# Fitting a two-helix minibinder to the strand face of a clostridial cupin

A protein surface made of β-strands is a mixed gift to a binder designer. Here the strands offer a broad greasy patch, but the loops around it carry acids and arginines. A binder has to cover the patch with side chains that like oil, then meet the charged rim with partners of the right sign. Misplace either kind and the interface pays for it.

The target is a cupin from a Clostridiales bacterium, possibly a single domain of a larger protein. The binder is a 66-residue minibinder whose two helices both touch the target. Everything below, structures and outcomes alike, is computed by a prediction model; nothing has been measured at the bench.

Target sequence: MDIVEYRGEDYSTVITYESWRVGLIRWAERFERIVYFERHNQTDEVFVLLCGEATLYIADEELNVTEYKMERGILYNVRRAEWHAITLLRDALVMVVENADTTTENSDYVYPDGSPVK

Starting binder: NEEAEEEYQRLMQRLMIFLVNMMEQLQRMREAGEDDDEEYEKLLRDFSEALRIMLSDIDAAEKKRQ

The two are predicted to dock like this:
């Protein structure tokens, strides 16, 4: 088991194993409200609430949003290419599992009004 | 305390490995075209039940170590 820490400010990779990496999301200013939606085109991505309060947002192709206030003990599997975003309260800790090959090059980003993120 | 910290770390590691194994299984089902049937949904529910148990154990260990 290999442990590697990424410095993505508000996302820390805890472990990378074969095809998957496990990370932790902690509160940062960008998680106070939705800034943009993202989608990862390689595989699903799973979110699990470890403590505190967080809300997961799933958007359709027209960017109509469904909110899921996260509950402990629920697996939030975001399907490949599903638009999503997450907000956290300051005490939140969220574990995420995603494909280890996920990059900005195989992901898309869009503002809530539908304009592209550059 | 040290014993509670070791238990917390062990349980967190088990959770991470559990989730990795789950994602691998879900990905294999997707590649085989089986991710839209009732078996897929049942698997997610079974994983969720296991998750609840693991989180309960982690909660107990976390309270002791703090």
């Amino acid at each position: 088991m290999d442990i590697v820490e990424y410095r993505g400010e508000d996302y820390s990779t805890v472990i990378t194993y074969e095809s998957w990496r496990v990370g932790l999301i902690r509160w940062a200013e960008r998680f106070e409200r939705i800034v943009y939606f993202e989608r990862h085109n390689q595989t699903d991505e799973v979110f699990v609430l470890l403590c505190g309060e967080a809300t997961l947002y799933i958007a359709d192709e027209e960017l109509n949003v469904t909110e899921y206030k996260m509950e402990r003990g629920i697996l939030y599997n975001v399907r490949r290419a599903e638009w999503h975003a997450i907000t956290l309260l300051r005490d939140a800790l969220v574990m995420v599992v995603e494909n280890a090959d996920t990059t900005t090059e195989n992901s898309d980003y869009v503002y809530p009004d539908g304009s592209p993120v550059k | 305390n040290e014993e509670a910290e070791e238990e917390y770390q062990r349980l967190m590691q088990r959770l991470m490995i559990f989730l990795v194994n789950m994602m691998e299984q879900l990905q294999r089902m997707r590649e085989a075209g089986e991710d839209d049937d009732e078996e897929y949904e049942k698997l997610l529910r079974d994983f969720s039940e296991a998750l609840r148990i693991m989180l309960s154990d982690i909660d107990a260990a976390e309270k002791k170590r703090q």

Each candidate applies its changes to the incumbent, the best design so far. The starting binder is the first incumbent.

## Candidate 1

This candidate has asparagine in place of Glu24 and glycine in place of Gln27, both on helix 1. The binder's Glu24 hydrogen-bonds to the target's Trp20, while Gln27 packs against the target's Trp20 and Thr43.

Relative to the incumbent, the pair is predicted to bind about the same, so the incumbent stays. Asn24 keeps the bond to Trp20 and adds one to the target's Glu18, which may offset the contact lost at Gly27.

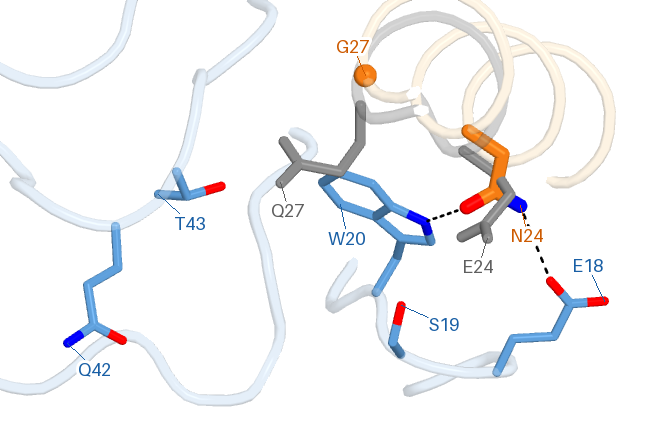
Asparagine in place of Glu24 and glycine in place of Gln27, near target residues Glu18, Trp20 and Thr43; old side chains are gray, new ones orange and the target's blue. Throughout, dashed lines are the polar contacts of just the one model drawn; the description keeps to bonds found in a majority of the models.

## Candidate 2

Three changes fall on helix 2: leucine in place of Phe47, glutamate in place of Arg52 and isoleucine in place of Leu55. Phe47 packs on the target's Leu75. Arg52 hydrogen-bonds to the backbone of the target's Gly73, and Leu55 lies against the target's Arg72.

In terms of binding the target, this trio presumably makes the binder inferior to the incumbent, which remains in place. Ile55 now reaches the target's Val48 and Leu50, but Leu47 loses its contact and Glu52 its hydrogen bond. Those losses plausibly outweigh the gain.

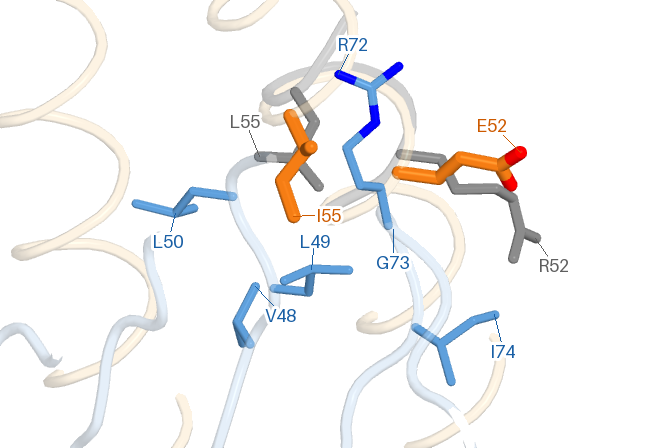
Isoleucine in place of Leu55 and glutamate in place of Arg52, near target residues Val48, Leu50, Arg72 and Gly73.

## Candidate 3

Helix 1 takes glutamate in place of Leu19, phenylalanine in place of Leu26 and glutamate in place of Gln27. Leu19 sits on the greasy patch, against the target's Val48, Met95 and Val97. Leu26 only grazes Asn77, and Gln27 packs on Trp20 and Thr43.

With these changes, the predicted affinity of the binder for the target falls, and the incumbent holds. Glu27 does gain a salt bridge with the target's Arg80. Glu19, however, stays against the same three greasy residues, a poor setting for a charge and a likely reason for the loss.

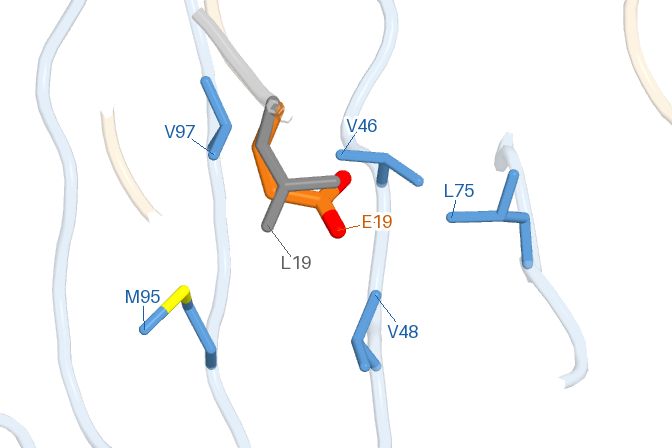
Glutamate in place of Leu19, near target residues Val48, Met95 and Val97.

## Candidate 4

Helix 2 receives two large aromatics: tryptophan in place of Ser48 and tyrosine in place of Arg52. Ser48 is only lightly in touch with the target's Gly73 and Leu75; Arg52 makes the hydrogen bond to Gly73's backbone.

Relative to the incumbent, this candidate is predicted to bind far worse, and it is set aside. The model cannot place either new side chain with confidence, so there are no contacts to reason from. Crowding by the added bulk is one possibility.

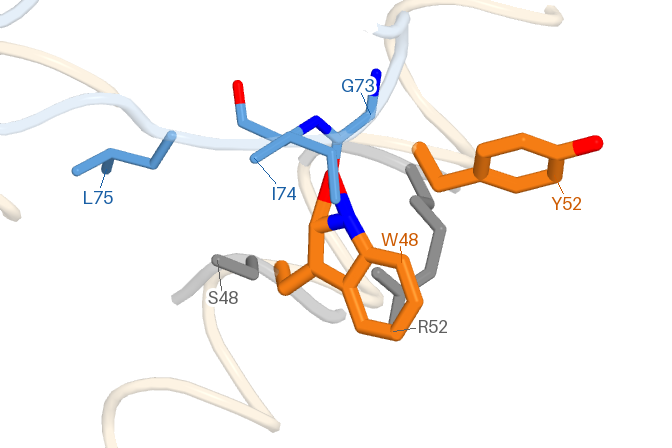
Tryptophan in place of Ser48 and tyrosine in place of Arg52, near target residues Gly73, Ile74 and Leu75.

## Candidate 5

Back on helix 1, tyrosine stands in place of Met23 and glutamine in place of Arg30. Met23 is a hub, packing on the target's Trp20, Asp44, Glu45, Val46 and Val97. Arg30 forms a salt bridge with Asp44, though it also lies near Arg79 and Arg80.

In terms of binding the target, the pair presumably makes the binder inferior to the incumbent, which is kept. Tyr23 retains most of the packing and even hydrogen-bonds to Asp44's backbone. Gln30 has no charge to offer Asp44, so the missing salt bridge may be what costs.

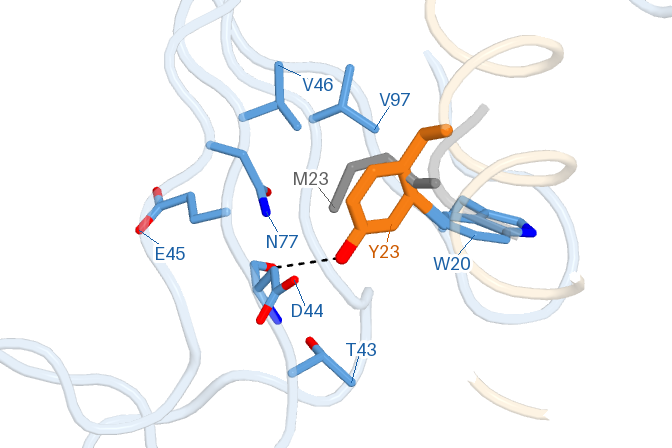
Tyrosine in place of Met23, near target residues Trp20, Asp44, Val46 and Val97.

## Candidate 6

Two more changes on helix 1: phenylalanine in place of Ile17 and isoleucine in place of Val20. Ile17 has no steady contact with the target, while Val20 packs on the target's Tyr17 and Trp20.

With these changes, the predicted affinity rises. Phe17 now packs on the target's Ile15 and Tyr17, and Ile20 adds Val22 to its contacts. More greasy surface covered is the likely reason, though the two changes cannot be separated. Phe17 and Ile20 carry forward in the new incumbent.

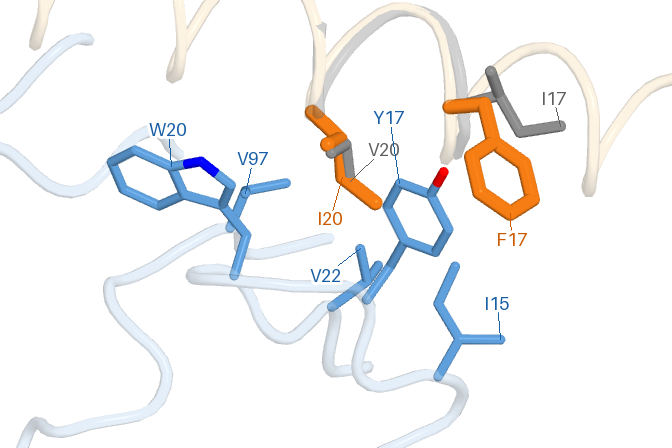
Isoleucine in place of Val20 and phenylalanine in place of Ile17, near target residues Ile15, Tyr17, Trp20 and Val22.

## Candidate 7

Leucine goes in place of Ile20 and phenylalanine in place of Glu24. Ile20 packs on the target's Tyr17, Trp20 and Val22; Glu24 hydrogen-bonds to Trp20.

Relative to the incumbent, this combination is predicted to bind far worse, and the incumbent stays. Leu20 touches the same three residues as before. Phe24 cannot replace the side-chain hydrogen bond and scarcely meets the target, which may explain part of the drop but perhaps not its size.

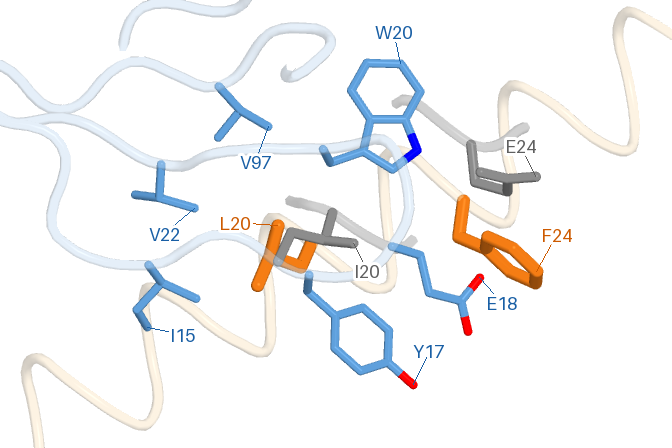
Leucine in place of Ile20 and phenylalanine in place of Glu24, near target residues Tyr17, Glu18, Trp20 and Val22.

## Candidate 8

Glutamine comes in place of Phe17, isoleucine in place of Leu19 and serine in place of Arg52. Phe17 covers the target's Ile15 and Tyr17, Leu19 covers Val48, Met95 and Val97, and Arg52 bonds to Gly73's backbone.

In terms of binding the target, the trio presumably makes the binder far inferior to the incumbent, which is retained. Gln17 loses Ile15, Ile19 trades Met95 for Val46, and the short Ser52 loses its hydrogen bond. The damage is probably shared, but the contacts cannot apportion it.

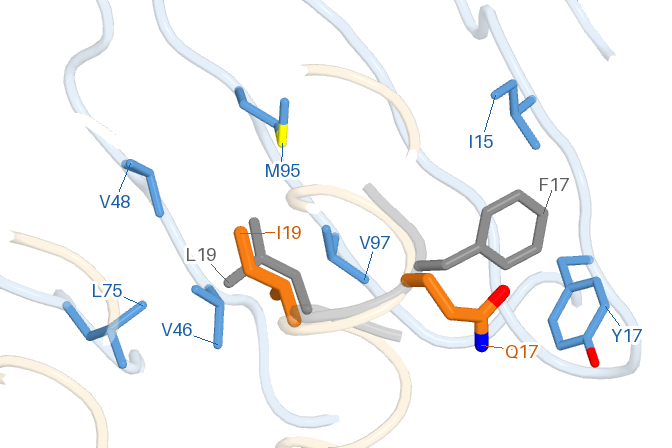
Isoleucine in place of Leu19 and glutamine in place of Phe17, near target residues Ile15, Tyr17, Val48, Met95 and Val97.

## Candidate 9

Serine stands in place of both Glu24 and Asp37, with arginine in place of Tyr40. Glu24 bonds to the target's Trp20. On helix 2, Asp37 forms a salt bridge with Arg79, and Tyr40 hydrogen-bonds to Asp44 while packing on Arg79.

With these changes, the affinity is predicted to stay about where it was, and so does the incumbent. Ser24 keeps the bond to Trp20. Arg40 forms a salt bridge with Asp44, and the binder's Asp35 and Asp36 take over the pairing with Arg79. The charges seem to rearrange without net gain.

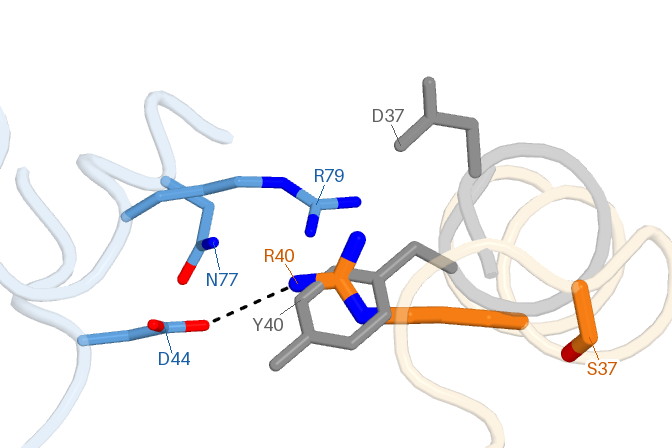
Arginine in place of Tyr40 and serine in place of Asp37, near target residues Asp44 and Arg79.

## Candidate 10

This one has valine in place of Ile20 and glutamine in place of Glu24. As before, Ile20 rests on the target's Tyr17, Trp20 and Val22, and Glu24 bonds to Trp20.

Relative to the incumbent, the pair is predicted to bind worse, and the incumbent remains. Val20 keeps only Trp20, and Gln24 packs on Trp20 without the hydrogen bond. The smaller side chain at position 20 probably leaves greasy surface uncovered.

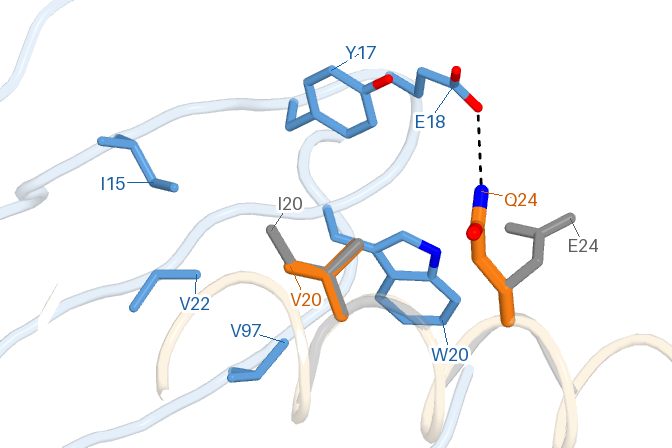
Valine in place of Ile20 and glutamine in place of Glu24, near target residues Tyr17, Glu18, Trp20 and Val22.

## Candidate 11

Tyrosine replaces Leu15 and methionine replaces Arg30. Leu15 packs on the target's Met95. In this incumbent Arg30 lies near the target's Arg80, a pairing of like charges.

In terms of binding the target, these changes presumably make the binder inferior to the incumbent, which is kept. Tyr15 still packs on Met95, and Met30 packs on Arg80. But the binder's Leu19 and Leu51 both lose Val48, perhaps because the bulkier ring shifts the packing nearby.

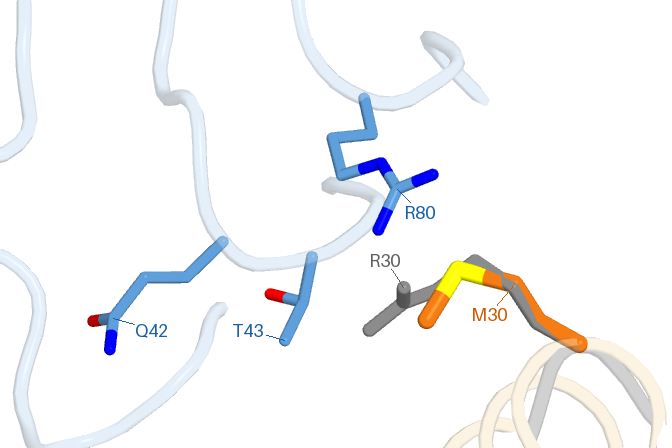
Methionine in place of Arg30, near target residues Gln42, Thr43 and Arg80.

## Candidate 12

Alanine goes in place of Met16 on helix 1, and arginine in place of Tyr40 on helix 2. Met16 packs on the target's Val14, Ile15, Val22 and Met95; Tyr40 bonds to Asp44 and packs on Arg79.

With these changes, the predicted affinity rises. Ala16 keeps only Val22, yet the binder's Met12 now reaches Leu24 and Leu50, and Arg40 pairs with Asp44. Relief of crowding at position 16 may help, though neither change is tested alone. Ala16 and Arg40 join the incumbent.

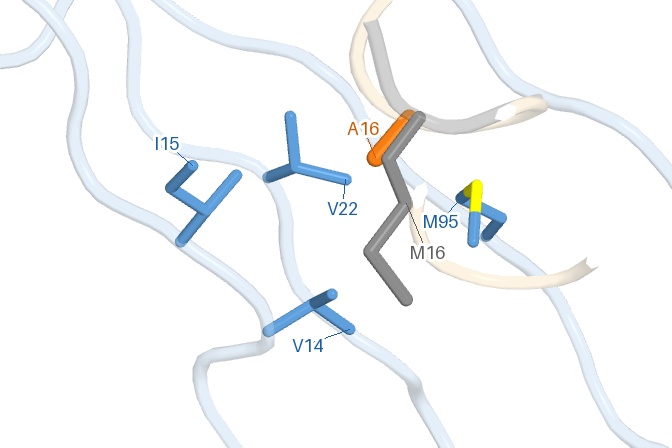
Alanine in place of Met16, near target residues Val14, Ile15, Val22 and Met95.

## Candidate 13

Glutamine is in place of Glu24 and histidine in place of Arg30. Glu24 bonds to the target's Trp20 but sits near Glu18, a like charge. Arg30 bonds to Gln42's backbone and packs on Arg80.

Relative to the incumbent, the pair is predicted to bind about the same, so nothing is carried forward. Gln24 now hydrogen-bonds to Glu18, and His30 still packs on Arg80 but loses Gln42. Eased repulsion and lost bonds may roughly cancel.

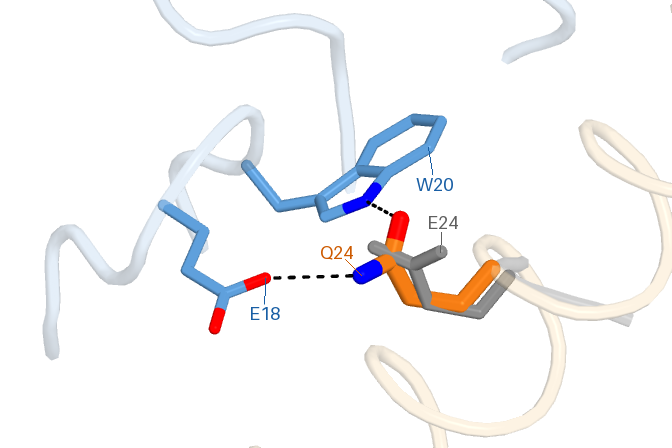
Glutamine in place of Glu24, near target residues Glu18 and Trp20.

## Candidate 14

Valine comes in place of Gln13 on helix 1, with proline in place of Ser56 and asparagine in place of Glu62 on helix 2. Gln13 has only a marginal contact with the target's Ile15; Ser56 and Glu62 have no steady contact.

In terms of binding the target, the trio presumably makes the binder superior to the incumbent. The contacts do not explain why: Val13 touches Ile15 as lightly as before, Pro56 touches nothing, and Asn62 only grazes Cys51. Val13, Pro56 and Asn62 all carry forward.

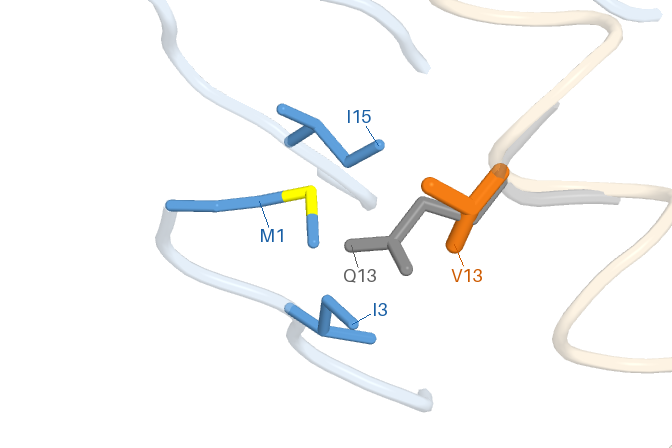
Valine in place of Gln13, near target residues Met1, Ile3 and Ile15.

## Candidate 15

Tyrosine stands in place of Leu19 and serine in place of Asn62. Leu19 still packs on the target's Val48, Met95 and Val97, while Asn62 has its slight contact with Cys51.

With these changes, the predicted affinity falls far, and the incumbent holds. Tyr19 keeps every old contact and adds Leu75, so contact alone is no guarantee. Its extra size and polar hydroxyl may suit this greasy spot badly; the binder's Arg30 and Arg52 also lose their bonds to the target's backbone.

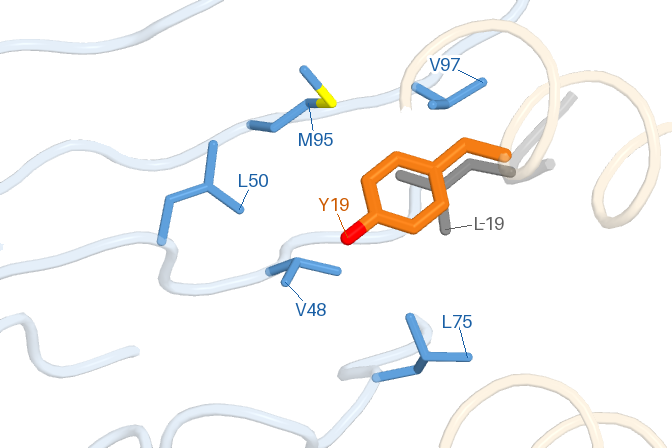
Tyrosine in place of Leu19, near target residues Val48, Leu75, Met95 and Val97.

## Candidate 16

Phenylalanine is placed for Met22 on helix 1 and valine for Ala50 on helix 2. Met22 packs on the target's Val46 and Leu75; Ala50 has no steady contact.

Relative to the incumbent, the pair is predicted to bind about the same, and the incumbent stays. Phe22 packs on the same two residues, and Val50 still touches nothing. One greasy side chain seems to serve as well as the other at position 22.

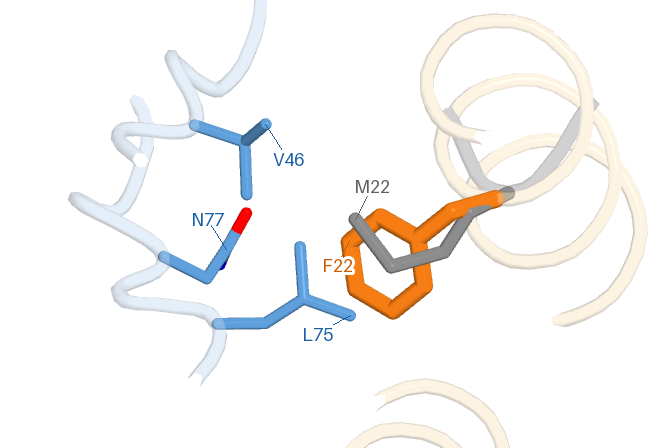
Phenylalanine in place of Met22, near target residues Val46 and Leu75.

## Candidate 17

Three charges enter helix 1: glutamate in place of Tyr8, glutamate in place of Val13 and arginine in place of Ala16. Tyr8 and Val13 lightly touch the target's Leu93 and Ile15, and Ala16 packs on Val22.

In terms of binding the target, the trio presumably makes the binder far inferior to the incumbent, which is unchanged. The model places none of the new side chains confidently. Charges facing a mostly greasy surface are the likely problem.

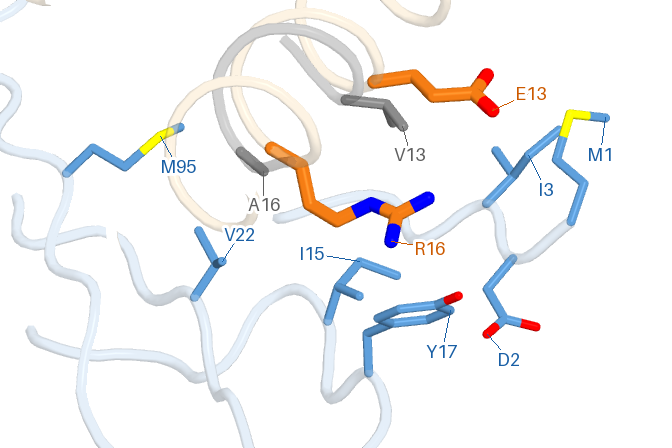
Arginine in place of Ala16 and glutamate in place of Val13, near target residues Ile3, Ile15, Tyr17, Val22 and Met95.

## The final design

The overall best is candidate 14, which carries Val13, Ala16, Phe17, Ile20, Arg40, Pro56 and Asn62. It is predicted to bind far better than the starting binder.

Final binder: NEEAEEEYQRLMVRLAFFLINMMEQLQRMREAGEDDDEEREKLLRDFSEALRIMLPDIDAANKKRQ

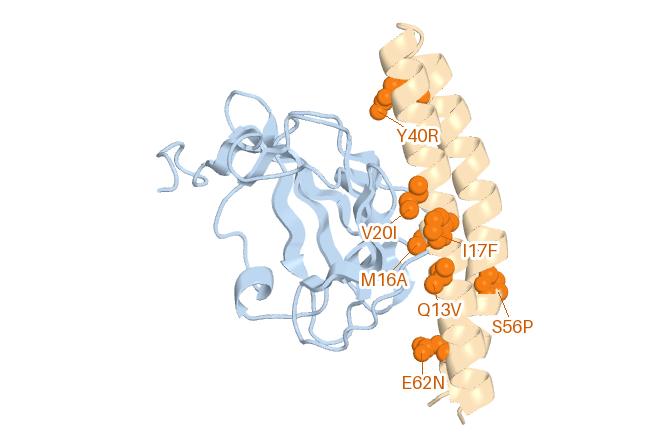
The whole final complex, with the target pale blue, the binder pale orange and the side chains that differ from the start shown as orange spheres.

## What this target wants from a binder

The predictions favor a greasy stripe along helix 1. Leu19 is its most consistent member: glutamate, isoleucine and tyrosine there all appear in losing candidates, though always with other changes. Phenylalanine at 17 and isoleucine at 20 arrive together in a gain, and the replacements tried later come with losses. Methionine or phenylalanine serves at 22. Alanine at 16 does well beside Arg40, so filling every space is not the goal.

The rim wants polar partners. At position 24, asparagine, serine and glutamine can each hold level with glutamate, while phenylalanine appears in a steep loss. Arginine at 40 can pair with the target's Asp44, and Arg52 can bond to Gly73's backbone; every replacement tried at 52 sits in a losing candidate. At position 30, histidine holds level with arginine, while glutamine and methionine come with losses.

What to avoid, on these predictions, is charge against the strand patch and large aromatics at positions 19, 48 and 52. Because the changes came in groups, these are leanings rather than proofs, and the gain that came with Val13, Pro56 and Asn62 remains unexplained.